Antibody substitutions against a bacterial diguanylate cyclase

An arginine on a target helix lay at the center of this site, met by both acidic and aromatic side chains of the antibody. The target was a bacterial response regulator receiver modulated diguanylate cyclase, and the binder was an antibody Fv. All structures and rankings here came from computer predictions of the complex, and none was measured.

Target sequence: MDTKKVVLVVDDVPEIIEVITTVLSRDNIESIVATSGHEGIDMAKKHKPNLILLDFKMPDMDGAETLQKLRQDPETKDIKVIFLTAFGDIKKLEMEMEPEHAAVIGNTPVLQKGGDIGVLRDTIRKYLEM

Starting design: VH: QVQLVESGGGVVRPGRSLRLSCAASGFTFSSSDMNWVRQAPGKGLEWVAYINSSGSSKYYRDSVKGRFTISRDDSKNTLYLQMNSLRTEDTAVYYCAREDLLKTSSGDFYYAMDVWGLGTTVTVSS VL: DIVMTQSPLSLSVTPGEPASISCRSSQSKLPAGKKLYVDWYLQKPGHSPQLLIYLISNRASGVPDRFSGSGSGTEYTLKISRVEAEDVGVYYCMQDDNGRSTFGQGTKLEIK

Co-folded model of the target and the binder:
């Protein structure tokens, strides 16, 4: 109830990170930042955040692979995840999904980065049960 | 286009109550943080209260804490200030102001009060 | 409580000449490498305040480039390189602390 919620932001774009962390601060939510899928997995194990905002398109290890690894590890498999997608990528995400990734990704919610800031704030609060 | 219009001001005696409203249009009100700022006759600006977009965070200047309540109704695009136990020193023009997220030249983001209403006058006198 | 102290409290300026307004914060415990969140507002006679400068040095939309802001630590400055008749009004600095705001007393700018 009075425990401060912690969100891990995994995104390789500094501008996106800055928007999200600024927004979380206004809502009294603690943020942790990772700039790659690998760092995201390490930070998730170390900090056990309440929610991970996970960029879908990243160099080296994309969001789908990152989520797959998070779900395979007992220490992180139950952490809530929301994918971040660029405007318009939702249809491309569905078209580009490999069958084995579809089984892992499943019902993971998707949040459009670059959309309405109020929708971003409301969605994050909803998944943090605030 | 973007517009804030305050109402509900008036002349009242000390100890009475007033409720101010701020009607918003031309932007997504539910996404904005909001403030009340006041200005006593011949004096400077004085911040009064803040509410974030969800209403989960509210802050007040010390001199009004416990007497004033900021609130919002997003379905009506309206910000409110309930002012109880009014004192003569509360006499002022009351402005509502929208905070918006602005980009700096260095690429950082910052909240600032970029849109202000026209003000509504509250006079507390015997 | 933070106090923002402006200087001068009034200015009388010949058109075309520069003007400078300073603002000092009473905040004494500033973490190393942190900057104060300082904005500037202009209230023209008979009008509502308008945002002029945000986060020390960024001009708000529509603000002419003759306005500039600077500062560090506890001291911040607004400069007008060439004052024009339309610049008449009261200038306020403000420090923002994550939604809690403190205004300076204001500086009235007049034309000689």

Numbering runs sequentially along each chain. Antibody residues are marked heavy-chain or light-chain, and the rest belong to the target.

The arginine, R26, formed salt bridges with heavy-chain D33 and E99 and rested against heavy-chain Y50 and Y111. Heavy-chain CDR-H2 reached target D27, R121 and R125, while CDR-H3 covered a helix face bearing target E15, E18, V19 and T22. Each trial was built on and compared with the parent, the best design up to that point.

Trial 1, heavy-chain K103->R + light-chain G99->E, ranked far worse. The lysine had formed a salt bridge with target E15, and the glycine had only brushed target R26. Arginine kept the positive charge, while glutamate added bulk and a negative one, but the variant could not be placed reliably on the target, so contacts offered no explanation.

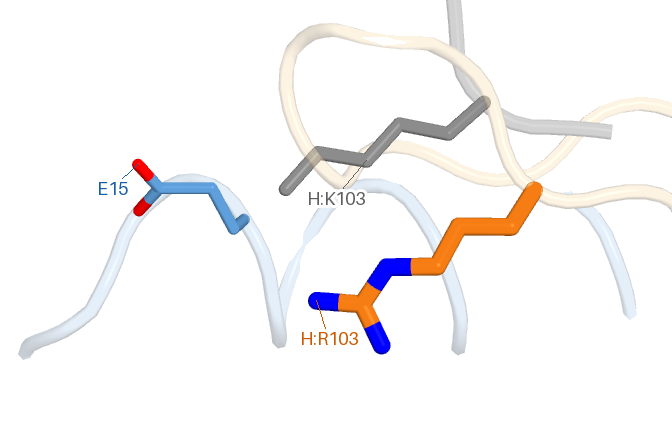
Heavy-chain K103->R is shown beside target E15, with the old side chain gray, the new one orange and the target blue. These views use one predicted model apiece and draw its polar contacts as dashes; the description keeps to bonds found in a majority of the models.

In trial 2, heavy-chain Y111->F ranked better and became the parent. This CDR-H3 ring still lay against target T22 and R26, and without its hydroxyl it also reached V23. A wholly nonpolar ring probably suited the valine's surface better. Light-chain N98 also gained a hydrogen bond to the backbone of target S25.

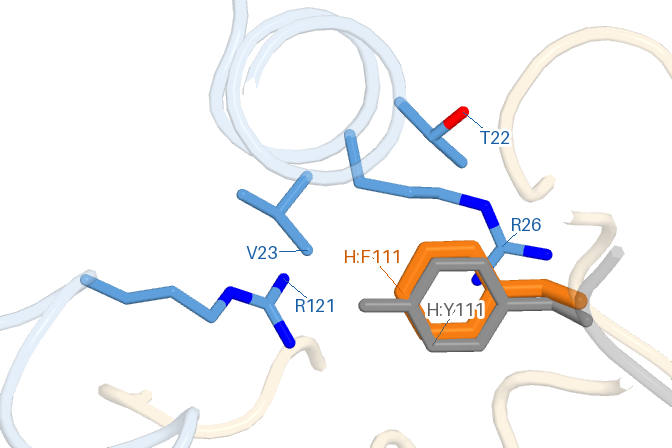
Heavy-chain Y111->F is shown with target T22, V23, R26 and R121.

Heavy-chain E99->D + D108->K ranked better in trial 3, and both substitutions were carried forward. The shorter acid kept its salt bridge to target R26. Heavy-chain D108 had held a negative charge close to target E18, whereas lysine packed against that glutamate and formed a salt bridge. Turning repulsion into attraction was the likeliest benefit, though neither substitution was tested alone.

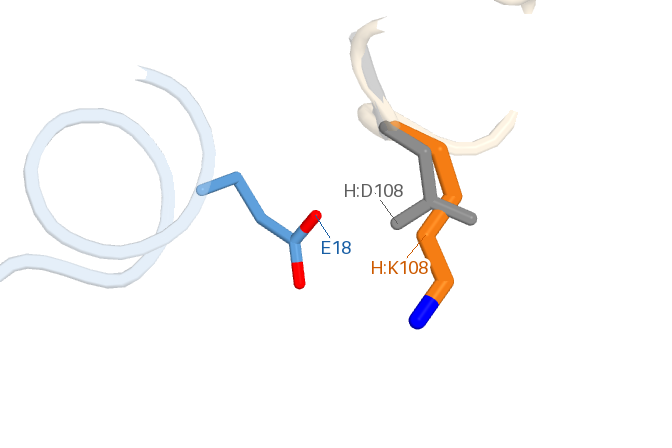
Heavy-chain D108->K is shown next to target E18.

Trial 4 made heavy-chain N52->W + S56->H and ranked far worse. In the parent, these small CDR-H2 residues had hydrogen-bonded to target D27 and R125, respectively. The larger rings may not have fitted, but the model was too uncertain to show where they went.

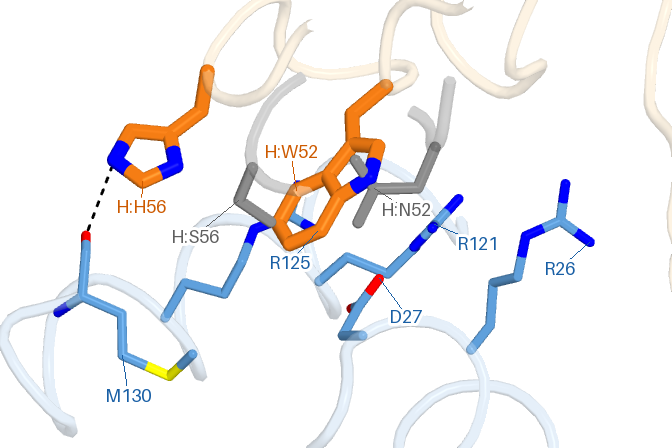
Heavy-chain N52->W + S56->H is shown near target R26, D27, R121 and R125.

With heavy-chain F109->G + light-chain N98->L, trial 5 ranked about the same, and the parent stayed. The phenylalanine had covered target E15, E18, V19 and T22, a surface that glycine hardly reached. Leucine could not make the asparagine's side-chain hydrogen bonds, and it only grazed target S25 and R26. Heavy-chain L101 shifted from target T22 to I117, while heavy-chain S31 and K103 lost their links to target D116 and E15. The contacts did not explain why so many losses cost so little.

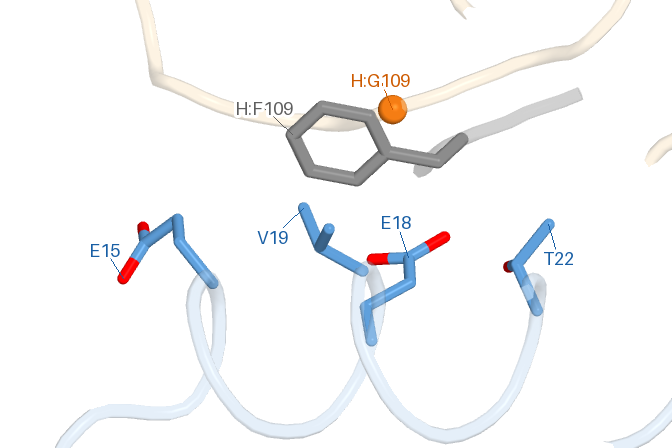
Heavy-chain F109->G is shown against target E15, E18, V19 and T22.

Trial 6, heavy-chain D33->Y + F109->L, ranked far worse. The CDR-H1 aspartate had bridged target R26 and R121, and tyrosine put a bulky neutral ring in its place. Leucine offered the helix less surface than phenylalanine had. Losing the acid seemed the more serious change, but no dependable complex emerged to support that reading.

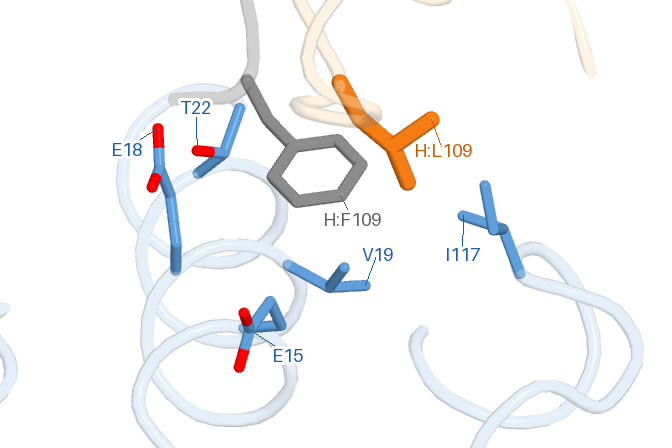
Heavy-chain F109->L is shown with target E15, E18, V19, T22 and I117.

In trial 7, heavy-chain K108->H + F109->G ranked far better and became the parent. Histidine exchanged the lysine's salt bridge to target E18 for a hydrogen bond and leaned on E15, which the phenylalanine had covered. Heavy-chain S31, L101 and K103 changed contacts as in trial 5, but now heavy-chain N52 and S57 gained hydrogen bonds to the backbone of target R26. Glycine may have let the antibody settle differently. Its earlier pairing had brought no gain, so the improvement could be credited only to this combination.

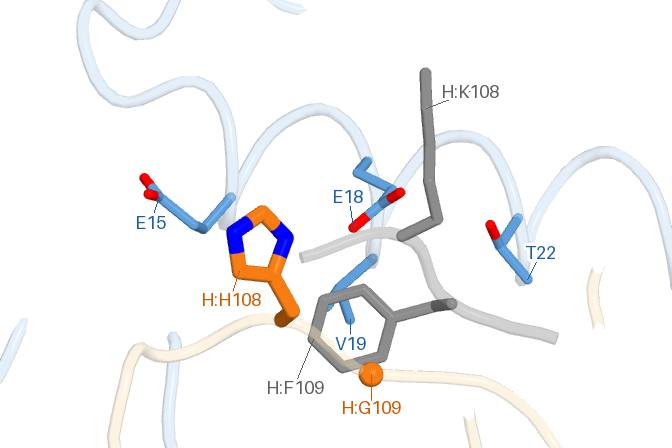
Heavy-chain K108->H + F109->G is shown along target E15, E18, V19 and T22.

Heavy-chain S56->I + H108->L ranked far worse in trial 8. Isoleucine packed against target R125, which serine had scarcely reached. Leucine lay on target E15 and E18 but could not replace the histidine's hydrogen bond. Heavy-chain N52 and light-chain N98 also lost their bonds to the backbone of target R26. Nonpolar contact with charged residues was apparently a poor exchange for these polar links.

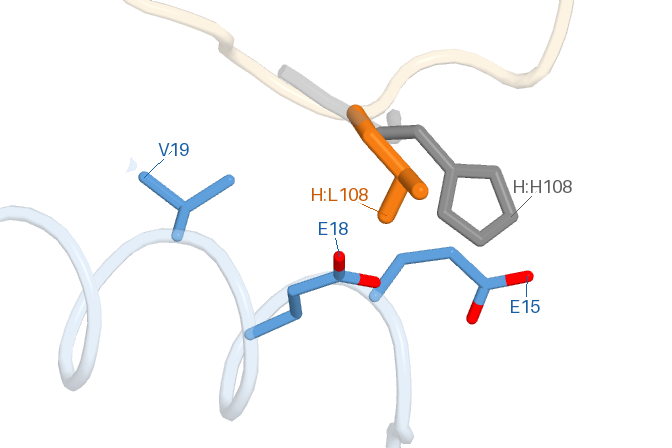
Heavy-chain H108->L is shown beside target E15, E18 and V19.

Trial 9 made a single substitution, heavy-chain N52->D, and ranked far worse. The asparagine had hydrogen-bonded to target D27 and the backbone of R26. Aspartate has nearly the same shape but lacks the amide donor and would bring a negative charge up to target D27. That was a plausible cause, although the prediction settled on no trustworthy arrangement.

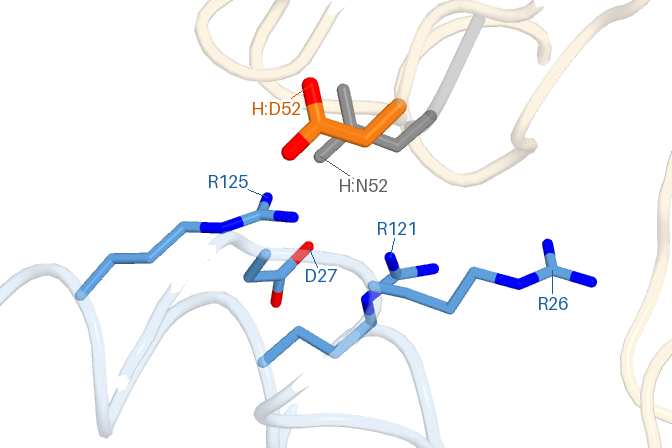
Heavy-chain N52->D is shown among target R26, D27, R121 and R125.

The pair in trial 10, heavy-chain S54->D + H108->K, ranked worse. Each replaced a hydrogen bond with a salt bridge, aspartate to target R125 and lysine to target E18. However, the histidine's packing on target E15 disappeared, as did the bonds from heavy-chain N52 and S57 to the backbone of target R26. The matched charges seemed not to repay those losses.

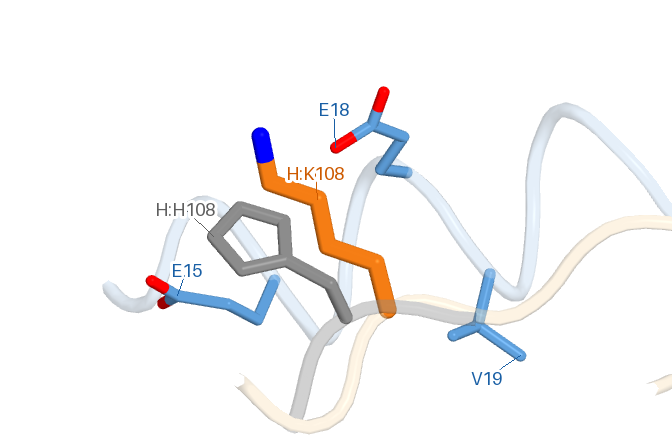
Heavy-chain H108->K is shown with target E15, E18 and V19.

Trial 11, heavy-chain S53->N + Y110->R, ranked worse. The serine had only skimmed target R121, while asparagine packed against it and hydrogen-bonded to D122 and R125. Arginine swapped the tyrosine's packing on target T22 for a hydrogen bond. Heavy-chain N52 again let go of the target R26 backbone, and this or the missing ring may have outweighed the new contacts.

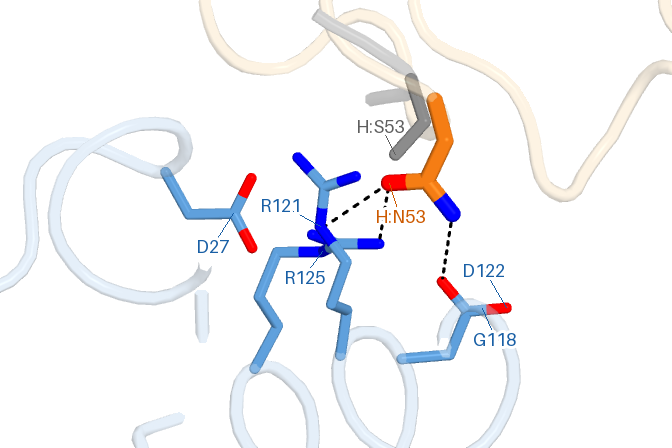
Heavy-chain S53->N is shown near target R121, D122 and R125.

In trial 12, heavy-chain S53->R + S54->K ranked far worse. The first serine had sat near target R121, and the second had hydrogen-bonded to R125. Long, positive side chains would be expected to repel those arginines, though the modelled placement was too doubtful to reveal any new contacts.

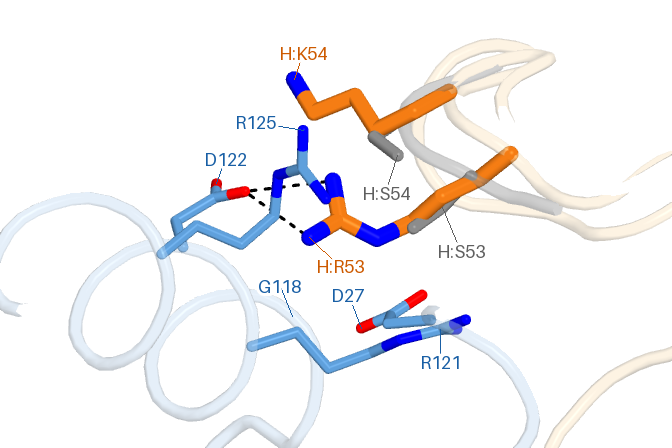
Heavy-chain S53->R + S54->K is shown with target D27, R121, D122 and R125.

Heavy-chain D99->N + F111->L ranked far worse in trial 13. The amide removed a charge that had paired with target R26, and leucine replaced the ring that had rested on T22, V23 and R26. No credible complex was predicted. Both substitutions altered partners of the central arginine, and either could have been responsible.

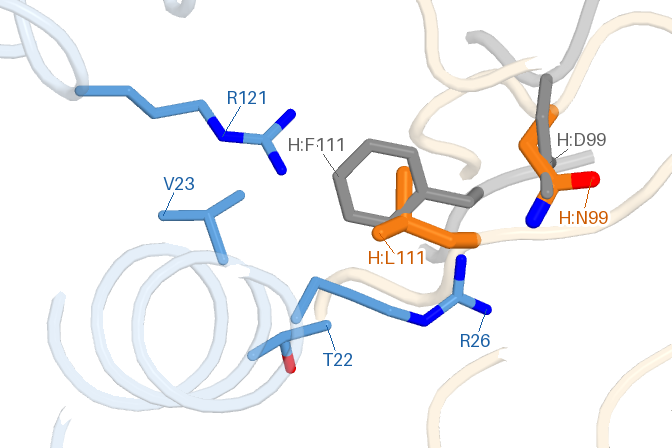
Heavy-chain D99->N + F111->L is shown with target T22, V23, R26 and R121.

Trial 14 combined heavy-chain F111->Y + light-chain D96->S and ranked far worse. The restored hydroxyl hydrogen-bonded to target R121, but the ring lost touch with V23. In CDR-L3, serine gave up the aspartate's salt bridge to target R26 and found no lasting partner. Tyrosine had already ranked below phenylalanine in trial 2, and losing the acid probably added to the cost.

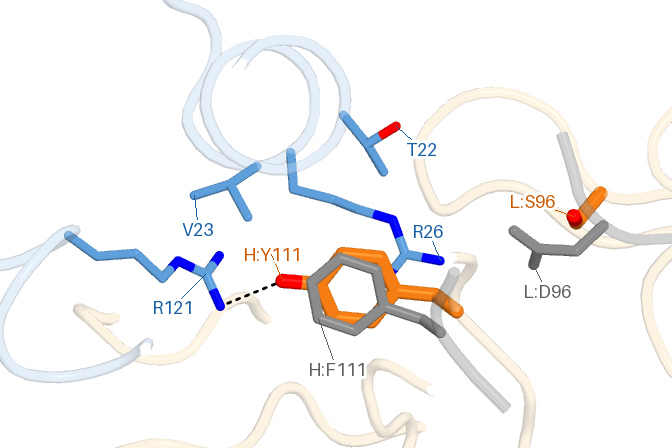
Heavy-chain F111->Y + light-chain D96->S is shown near target T22, V23, R26 and R121.

With heavy-chain Y110->F + light-chain G99->R, trial 15 ranked worse. The ring stayed against target T22, and the arginine made only glancing contact with S25 and N28. Light-chain Y37 gained a hydrogen bond to target E18, but heavy-chain S54 lost its bond to target R125, and light-chain N98 lost those to the target backbone at S25 and R26. Replacing the neighboring glycine may have disturbed that asparagine.

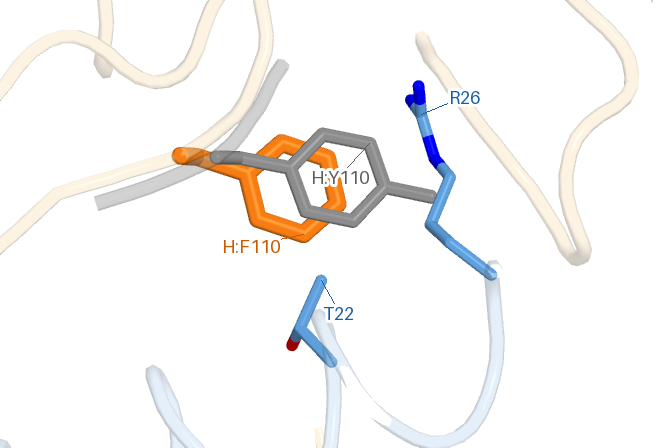
Heavy-chain Y110->F is shown beside target T22 and R26.

Trial 16, heavy-chain S53->K + S57->N, ranked about level with the parent and was not kept. Lysine reached further than serine, packing on target G118 and R121 and forming a salt bridge with D122. Asparagine preserved the bond to the backbone of target R26. The nearby target arginines may have offset the new attraction, but a positive charge at heavy-chain position 53 was tolerated in this pairing.

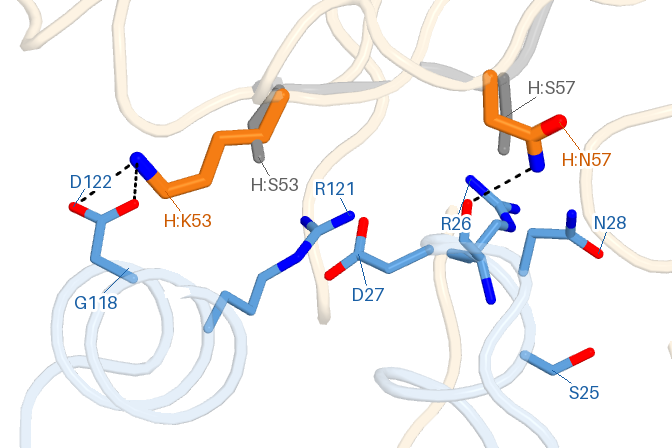
Heavy-chain S53->K + S57->N is shown with target R26, G118, R121 and D122.

In trial 17, light-chain G99->E alone ranked far worse. Glycine had lain at the edge of target R26, and glutamate made no consistent target contact. Light-chain N98 lost its packing and backbone hydrogen bond at target S25, and heavy-chain H108 kept packing but no hydrogen bond at target E18. The harm was probably indirect, since glycine permits loop shapes that other residues resist. This substitution may also have contributed in trial 1.

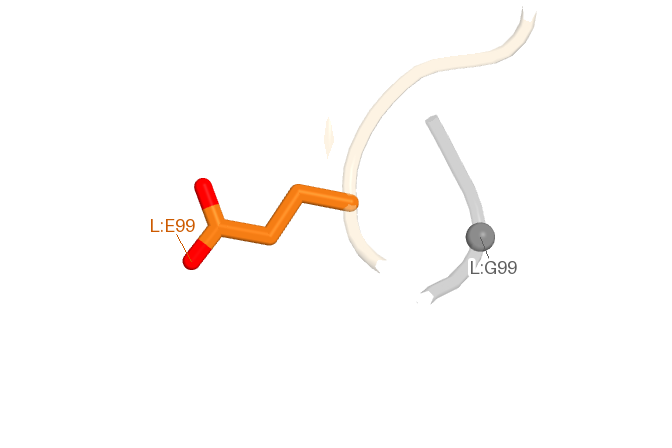
Light-chain G99->E is shown with the old binder laid onto the new pose and no target residue close enough to draw.

The best design overall came from trial 7 and carried heavy-chain E99->D + D108->H + F109->G + Y111->F. It ranked far better than the start, and its interface was predicted with confidence.

Final design: VH: QVQLVESGGGVVRPGRSLRLSCAASGFTFSSSDMNWVRQAPGKGLEWVAYINSSGSSKYYRDSVKGRFTISRDDSKNTLYLQMNSLRTEDTAVYYCARDDLLKTSSGHGYFAMDVWGLGTTVTVSS VL: DIVMTQSPLSLSVTPGEPASISCRSSQSKLPAGKKLYVDWYLQKPGHSPQLLIYLISNRASGVPDRFSGSGSGTEYTLKISRVEAEDVGVYYCMQDDNGRSTFGQGTKLEIK

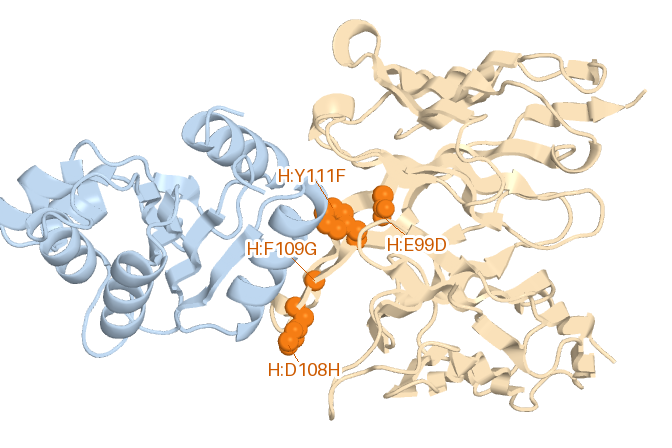
The whole final complex is shown with the target pale blue, the binder pale orange and side chains that differ from the start as orange spheres.

The predictions favored a binder built around target R26. Acids at heavy-chain 33 and 99 and light-chain 96 met its charge, with the first also bridging to target R121. Phenylalanine at heavy-chain 111 lay across target T22, V23 and R26. Small polar side chains, heavy-chain N52 and S57 and light-chain N98, held the target backbone at S25 and R26. Along the helix, the preferred combination was heavy-chain H108 facing target E15 and E18, followed by glycine and an aromatic ring on target T22.

The rankings argued most directly against an acid at heavy-chain 52 or light-chain 99, and against tyrosine at heavy-chain 111. Paired substitutions also suggested keeping the acids around target R26 and the glycine at light-chain 99, and avoiding bulky rings at heavy-chain 52 and 56, positive charges at both heavy-chain 53 and 54, and an acidic or purely nonpolar residue at heavy-chain 108. Extra contacts at the rim brought no predicted gain in binding when hydrogen bonds to the target backbone were lost along the way.